Biochemist: The binder covers a largely helical surface on a DUF2470 domain-containing protein from flowering plants. The target sequence is MWVIPSEYSDAEPDPLRNFAESIVEEMNSKHAEDVHRIYSIYVESDFQATDVKMIWVDRLGFDLHVHSGEGTFAARIPFAREVSDEKGVKSSFNMMSHHAWEVEKSYAAPEFEKVELLKKVR

The 69-residue minibinder starts as PLEKLEIEDYEVLRKEGDYISLVIITKDGDEIYIPANPEEGEISFSNFYEELFEDNEDEVRELIEELLQ

Folding the sequences together gives this model.
Amino acid sequence: MWVIPSEYSDAEPDPLRNFAESIVEEMNSKHAEDVHRIYSIYVESDFQATDVKMIWVDRLGFDLHVHSGEGTFAARIPFAREVSDEKGVKSSFNMMSHHAWEVEKSYAAPEFEKVELLKKVR
Amino acid sequence: PLEKLEIEDYEVLRKEGDYISLVIITKDGDEIYIPANPEEGEISFSNFYEELFEDNEDEVRELIEELLQ
């Protein structure tokens, strides 16, 4: 039981709750390259990841699990703005992947604040 | 039967040399970001909108070429 209902109490149900599992599955199976690029650009990190998986998504952002020679880590990446439906999530991932690609290629400077990795003990 | 790309608007986010970055705004409310450098063979028809681009690739390429000229 990894979800903590008390931390989620009194909030209205997340508008993505019925789609979150399928969104995560699609991102990892069809968009793994984009997920890795988003990690490499949006997350403050000193190392190369050997595997990056999305594990959760909600109206405010998404969570990644990152494996490397340095250990296993997690990261929480916010959307630029709250998303309310599957279309909004898709557009936000597209925007973030596009911007990450531009930064990676040096076509643009980062227009976001990088997040920190959180050490997760196996 | 084709899924029509109904462009309401577009915006050029960046244009430098052979590189262009644009966002296409559809009448259905999608915002589709397309980075393109045709000379380098780099046009990303976003995997997130694969079905839409399957039938509209030529239209988008034509727009990109026009905007780079």

Structural biologist: Its strands and loops lie mainly along the target's helical stretch from Lys87 to Lys105, reaching Met27 on another helix and a loop around Tyr107. All structures and binding effects here are computed, with no experimental measurements behind them.

Biochemist: Is glycine in place of Ser21 favourable for binding?

Structural biologist: It is predicted to be strongly unfavourable. Ser21, on the binder's second strand, hydrogen-bonds to the target's His98 and Glu102. Glycine has no hydroxyl, and the mutant finds no reliable pose, suggesting that this design depends on those bonds.

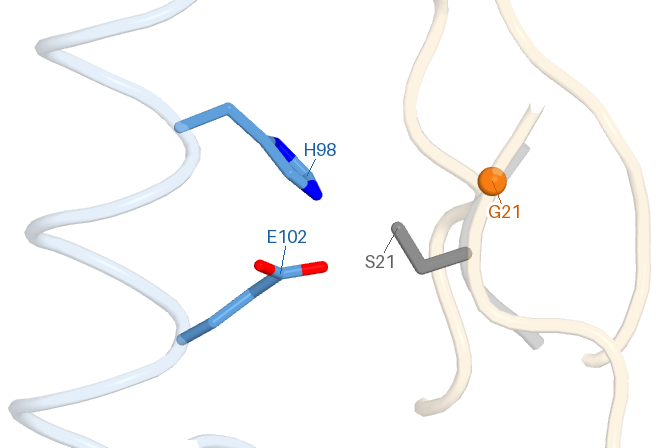
Glycine in place of Ser21 near His98 and Glu102, with the old side chain gray, the new residue orange and target residues blue. In every panel, a dashed line is a polar contact in that particular model; the text counts only contacts that most of the models share.

Biochemist: What does asparagine in place of Pro35 do to binding strength?

Structural biologist: Predicted strength increases. Pro35, on the third strand, rests against the target's His98 and Trp101. Asparagine keeps both contacts and adds a hydrogen bond to His98, which proline's ring cannot offer. Elsewhere, the binder's Asn47 gains a bond to Ser97, while its Glu42 loses a salt bridge to Lys105. This becomes the current lead.

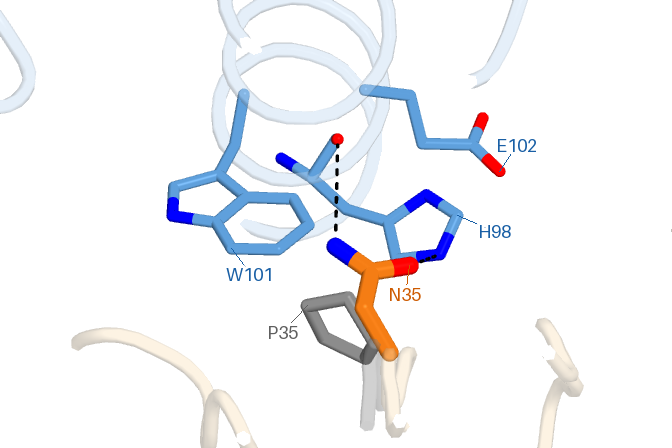
Asparagine in place of Pro35, with the target's His98, Trp101 and Glu102.

Biochemist: Does threonine in place of Phe48 compromise binding?

Structural biologist: Yes, severely, in the prediction. From a binder loop, Phe48 lies against the target's Glu26, Met27, Lys90 and Phe93. Small, polar threonine probably cannot cover that greasy patch, and no dependable pose emerges.

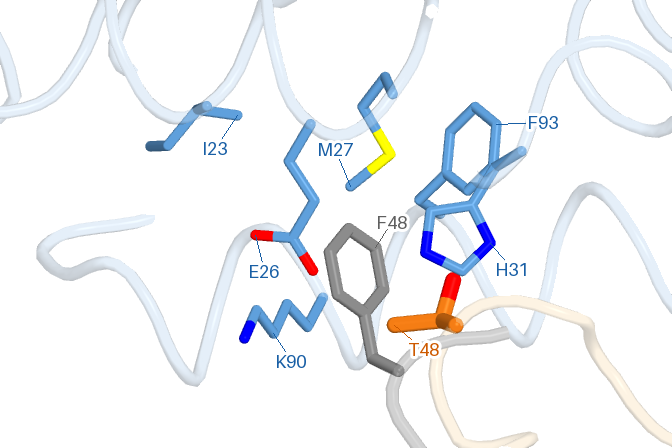
Threonine in place of Phe48, with the target's Glu26, Met27, Lys90 and Phe93.

Biochemist: Is glutamine in place of Asp28 favourable or unfavourable?

Structural biologist: Neither; it looks neutral in the model. Asp28, in a loop, makes a backbone hydrogen bond with the target's Lys87, whereas glutamine only grazes it. The binder's Ser44 meanwhile meets Trp101. The current lead stays.

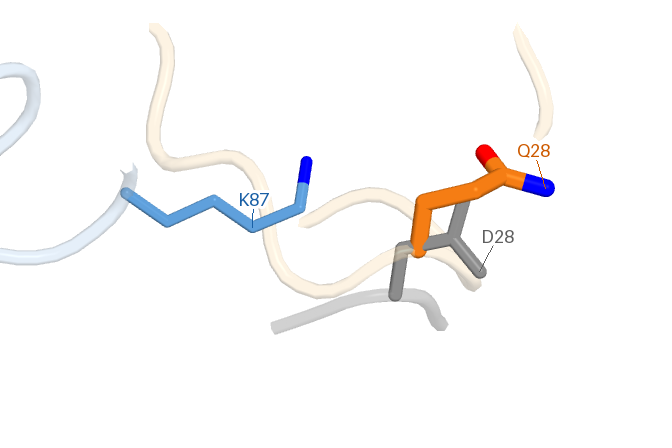
Glutamine in place of Asp28, beside the target's Lys87.

Biochemist: How do tryptophan in place of Tyr19 and aspartate in place of Phe48 affect binding?

Structural biologist: Predicted binding falls sharply, with no convincing pose. Tyr19, on the second strand, hydrogen-bonds to the target's Glu102 and leans on Tyr107. Tryptophan lacks its hydroxyl, while aspartate brings charge to the patch around Met27. Either could be responsible.

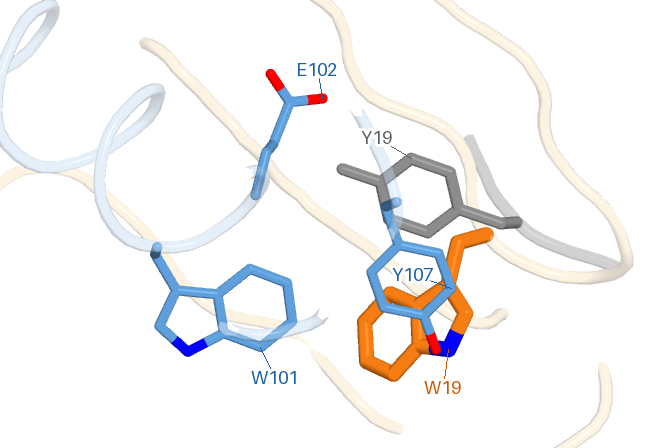
Tryptophan in place of Tyr19, laid onto the earlier design's pose near the target's Trp101, Glu102 and Tyr107.

Biochemist: Do leucine in place of Arg14 and methionine in place of Ser21 compromise binding?

Structural biologist: Yes, heavily; the model cannot settle on a pose. Arg14, on the first strand, forms salt bridges with the target's Glu102 and Glu111 and touches Ala108. Together, the changes put hydrophobic side chains where Glu102 had polar partners, a likely poor match.

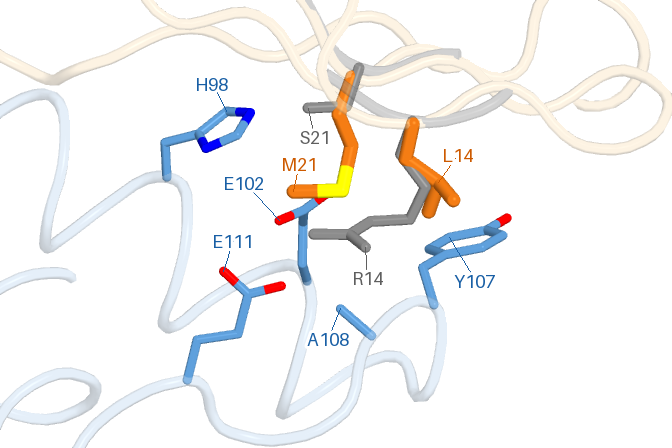
Leucine in place of Arg14 and methionine in place of Ser21, laid onto the earlier design's pose near the target's His98, Glu102 and Glu111.

Biochemist: Are lysine in place of Ser44, leucine in place of Ser46 and tyrosine in place of Phe48 favourable?

Structural biologist: They are predicted to be unfavourable. On the fourth strand, Lys44 gains a salt bridge to the target's Asp34 but approaches the like-charged Arg37, and Leu46 loses serine's hydrogen bond to Asn94. Tyr48 keeps phenylalanine's contacts. The binder's Glu31 also loses its bonds to Arg81 and Ser91, so no single cause stands out.

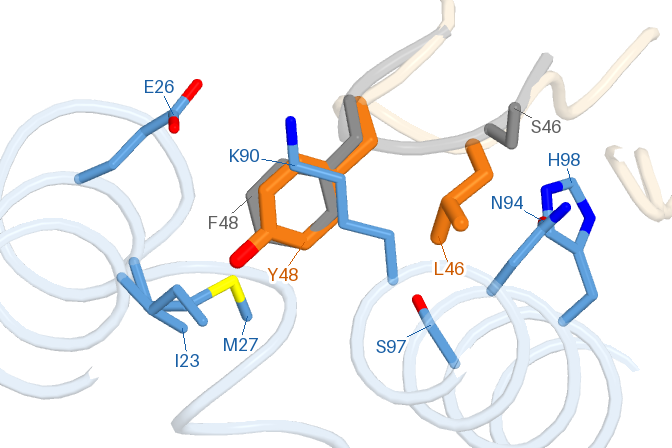
Tyrosine in place of Phe48 and leucine in place of Ser46, with the target's Met27, Lys90 and Asn94.

Biochemist: What is the impact of aspartate in place of Glu31 and lysine in place of Glu66?

Structural biologist: Computed binding strength is essentially unaffected. On the third strand, the shorter aspartate gives up glutamate's salt bridge to the target's Arg81 but still hydrogen-bonds to Ser91. Position 66, on the binder's helix, makes no lasting contact either way. Neither change is kept.

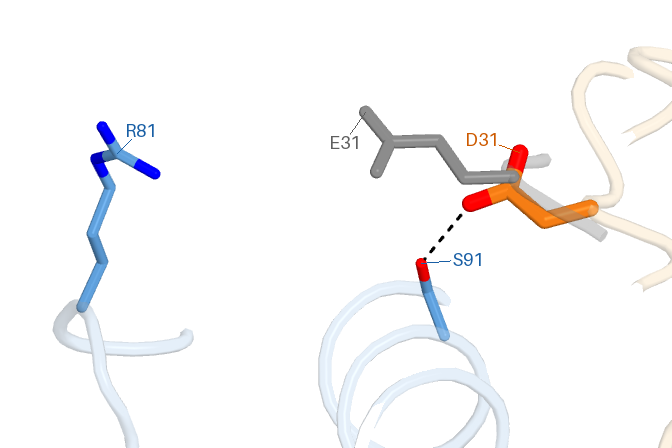
Aspartate in place of Glu31, with the target's Arg81 and Ser91.

Biochemist: Do aspartate in place of Arg14 and leucine in place of Phe48 compromise binding?

Structural biologist: Yes, predicted binding suffers greatly, and the pose becomes uncertain. Aspartate would face the target's Glu102 and Glu111 with their own charge, and leucine lacks the broad ring that covered Met27 and Phe93. Their effects cannot be separated.

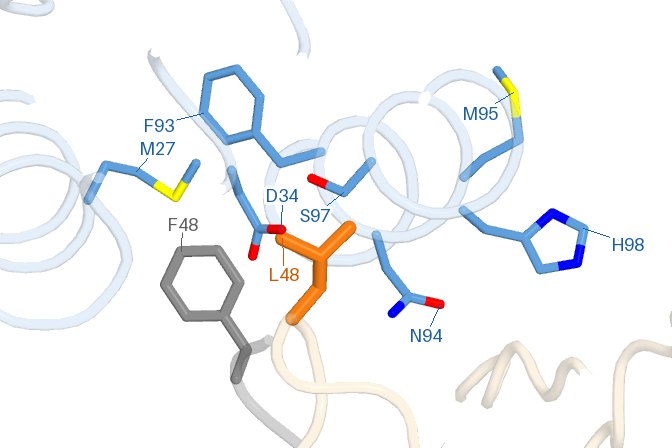
Leucine in place of Phe48, laid onto the earlier design's pose near the target's Met27, Phe93 and Asn94.

Biochemist: Are phenylalanine in place of Leu22 and lysine in place of Glu50 favourable?

Structural biologist: Yes, the prediction is favourable, and this becomes the current lead. Position 22, on the second strand, has no stable target contact before or after. Glu50, on the helix, skims the target's His31, and lysine holds no contact here. The binder's Glu42 regains Lys105 while its Glu31 loses Arg81, but the contacts don't explain the gain.

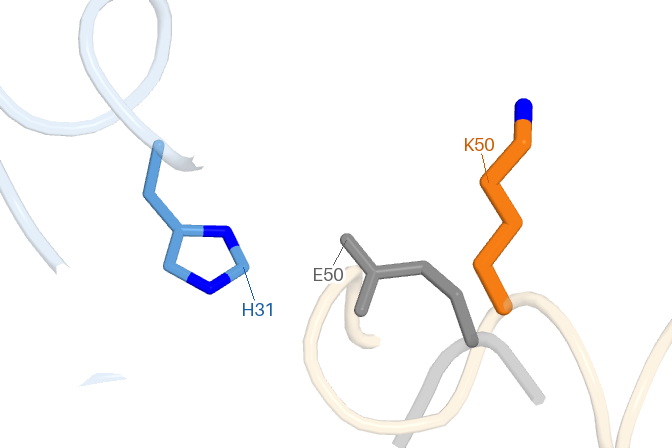
Lysine in place of Glu50, near the target's His31.

Biochemist: What do glycine in place of Ser21 and aspartate in place of Glu31 do to binding strength?

Structural biologist: Predicted strength increases, and both are carried forward. In the current lead, Ser21 only brushes the target's Glu102, so glycine has no hydrogen bonds to forfeit, unlike in the starting design. Perhaps the binder's Asn35, now bonding to His98, makes the hydroxyl dispensable. Asp31 keeps glutamate's bond to Ser91, and the binder's Tyr19 gains contact with Trp101. Neither change can be credited alone.

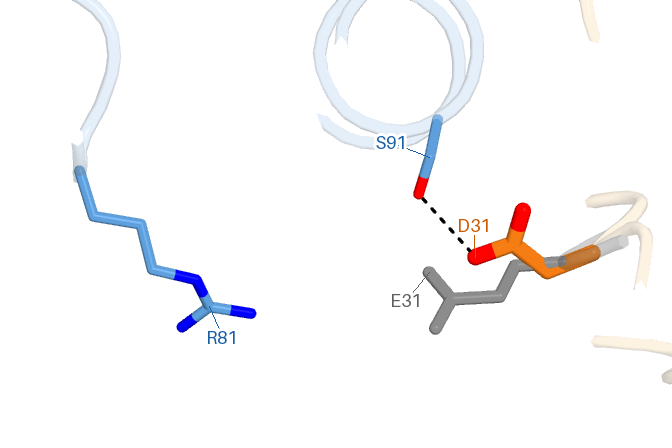
Aspartate in place of Glu31, shown with the target's Arg81 and Ser91.

Biochemist: Do leucine in place of Tyr19, glutamine in place of Asn37 and methionine in place of Phe48 compromise binding?

Structural biologist: Yes, badly; no trustworthy pose is predicted. The mutant loses the rings that cover the target's Trp101 and Phe93, and lengthens the third-strand amide that hydrogen-bonds to Tyr107. Any of these could contribute.

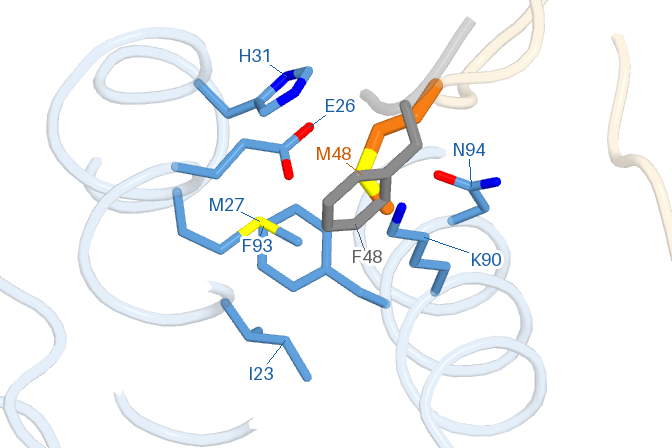
Methionine in place of Phe48, with the target's Met27, Lys90 and Phe93.

Biochemist: Are isoleucine in place of Phe22 and methionine in place of Glu42 favourable?

Structural biologist: The model finds them very unfavourable. Either residue at 22 hardly reaches the target's His98. On the fourth strand, methionine keeps Glu42's contact with Trp101 but loses its hydrogen bond to Tyr107. That may matter, as may altered packing within the binder.

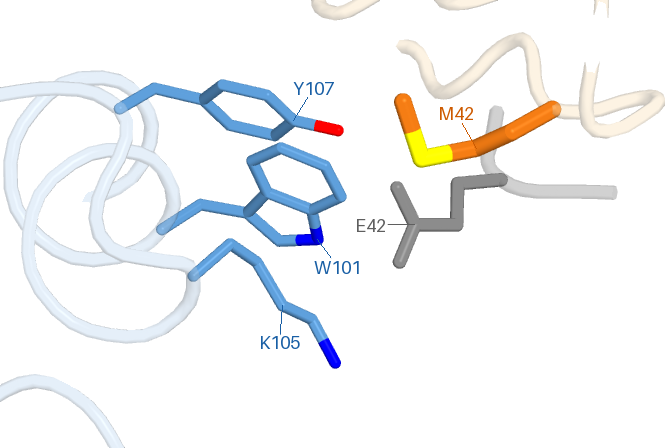
Methionine in place of Glu42, with the target's Trp101, Lys105 and Tyr107.

Biochemist: What is the impact of glutamine in place of Gly21, serine in place of Asp31 and valine in place of Tyr33?

Structural biologist: Predicted binding drops steeply, leaving no clear pose. Tyr33, on the third strand, spreads across the target's Asn94, Met95 and His98, which valine probably cannot span. Glutamine may also crowd His98 and Glu102, and serine removes the carboxylate beside Ser91.

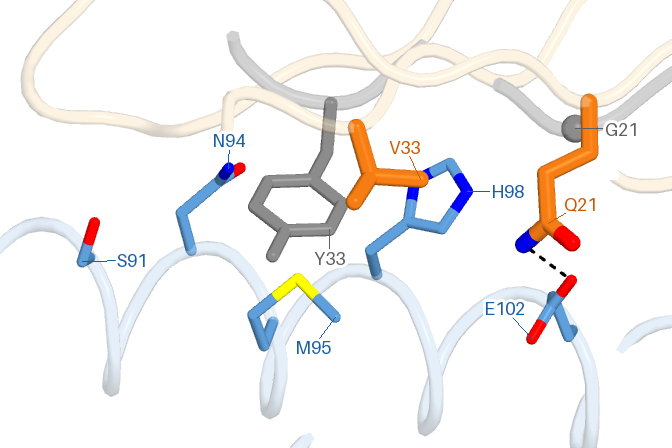
Valine in place of Tyr33 and glutamine in place of Gly21, with the target's Asn94, Met95, His98 and Glu102.

Biochemist: Do histidine in place of Tyr19 and histidine in place of Lys50 compromise binding?

Structural biologist: Yes, predicted binding is much weaker. His19 still touches the target's Glu102 and Tyr107 but loses Trp101 and the hydrogen bond to Glu102. In the current lead, Lys50 rests on the target's His31 and forms a salt bridge with Asp34; the shorter, mostly uncharged histidine does neither.

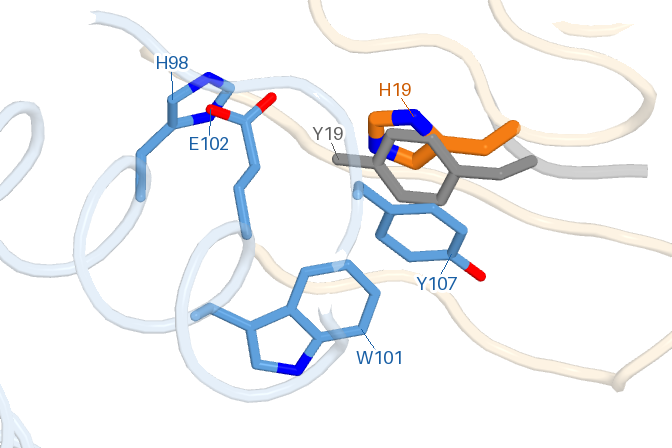
Histidine in place of Tyr19, with the target's Trp101, Glu102 and Tyr107.

Biochemist: Is tyrosine in place of Arg14 favourable?

Structural biologist: It is computed to be highly unfavourable, with no secure pose. Tyrosine cannot form arginine's salt bridges to the target's Glu102 and Glu111. This change comes alone, so it is the best evidence that the position needs positive charge.

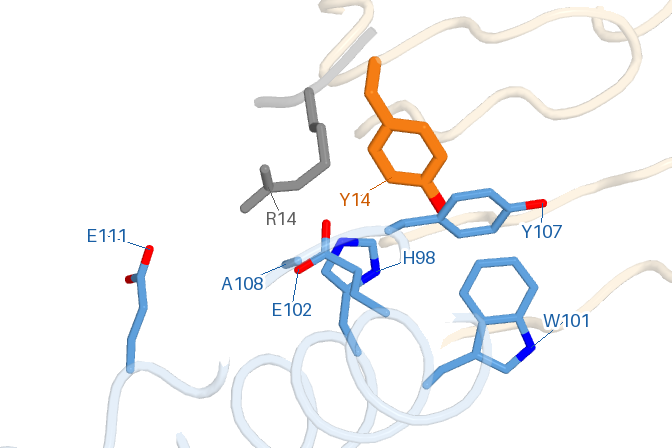
Tyrosine in place of Arg14, with the target's Glu102, Ala108 and Glu111.

Biochemist: How do glutamate in place of Asp30, alanine in place of Ile34 and phenylalanine in place of Glu51 affect binding?

Structural biologist: Modelled strength decreases greatly. On the third strand, Glu30 touches the target's Lys87 without aspartate's salt bridge, and the neighbouring Asp31 loses its bond to Ser91. Ala34 gains a backbone bond to His98, which isoleucine scarcely met, though it may support the fold less well. Phe51, on the helix, loses glutamate's faint contact with the target's Lys30.

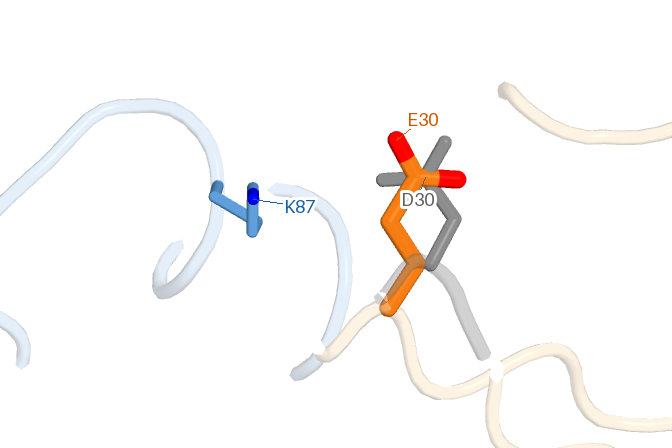
Glutamate in place of Asp30, beside the target's Lys87.

Biochemist: Do leucine in place of Tyr19 and leucine in place of Ser46 compromise binding?

Structural biologist: Yes, drastically; the predicted pose is unreliable. Leu19 has neither the ring for the target's Trp101 and Tyr107 nor the hydroxyl for Glu102. Leu46 adds bulk beside Asn94, but an earlier mutant kept its pose with it, so I suspect position 19 more.

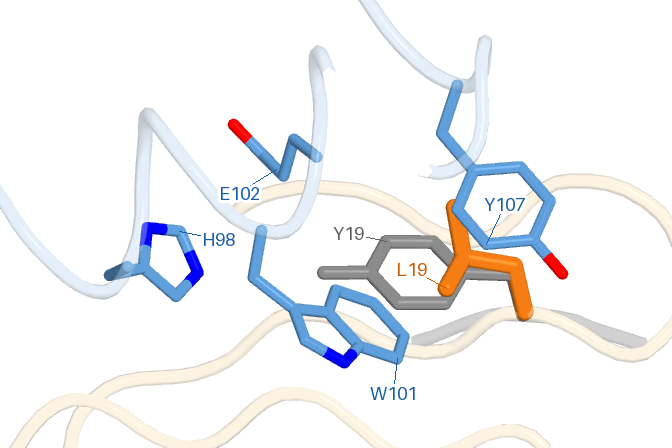
Leucine in place of Tyr19, with the target's Trp101, Glu102 and Tyr107.

Biochemist: Are valine in place of Phe45, serine in place of Asn47 and arginine in place of Tyr49 favourable?

Structural biologist: They are predicted to be favourable, and all are kept. Position 45, on the fourth strand, stays clear of the target. In the following loop, Ser47 retains the backbone bond to the target's Asn94 but sheds asparagine's contacts with Met27, His31, Asp34 and Ser97, and Arg49 loses tyrosine's slight touch on Asn94. The binder's Asp31 gains a bond to Asn94, and Gly29 takes over Asp28's backbone bond to Lys87. The benefit may be indirect, through how the binder sits.

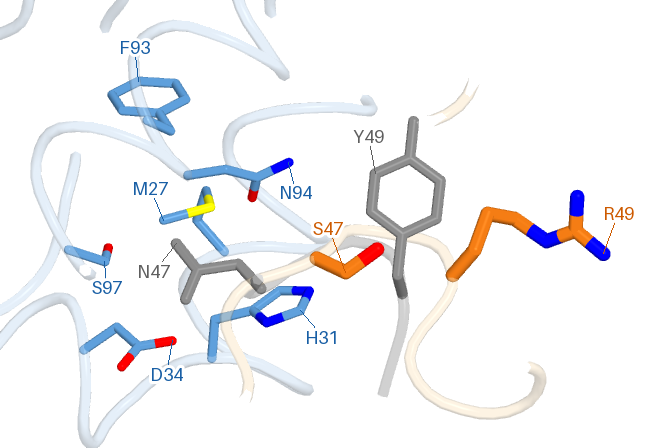
Serine in place of Asn47 and arginine in place of Tyr49, with the target's Met27, His31, Asn94 and Ser97.

Biochemist: Which design is best overall?

Structural biologist: That last mutant, with a confidently modelled interface and much better predicted binding than the start. It carries Gly21, Phe22, Asp31, Asn35, Val45, Ser47, Arg49 and Lys50, and reads PLEKLEIEDYEVLRKEGDYIGFVIITKDGDDIYINANPEEGEISVSSFRKELFEDNEDEVRELIEELLQ

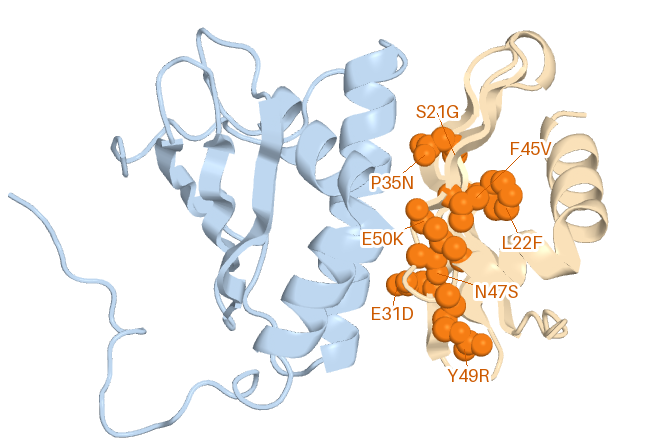
The final complex, with the target pale blue, the binder pale orange and side chains that differ from the start as orange spheres.

Biochemist: So what does this target want from a binder?

Structural biologist: The predictions favour an anchor at each end: the binder's Arg14 against the acidic Glu102 and Glu111, and an aromatic ring at 48 over Met27 and Phe93. Between them, they favour Tyr19 on Trp101, Glu102 and Tyr107, and Tyr33 along Asn94, Met95 and His98, though both tyrosines were only changed alongside other residues.

Polar groups complete the preferred fit: the binder's Asn35 for His98, Asn37 and Glu42 for Tyr107, Asp30 for Lys87, Asp31 for Ser91 and Asn94, and Lys50 for the target's Asp34. Of the changes kept, only Asn35 shows its benefit in isolation.

The predictions argue against removing the charge at 14, giving up the rings at 19, 33 or 48, and putting long side chains at 21. They favour keeping that position small, with glycine tolerated only once the serine's hydrogen bonds no longer hold the interface.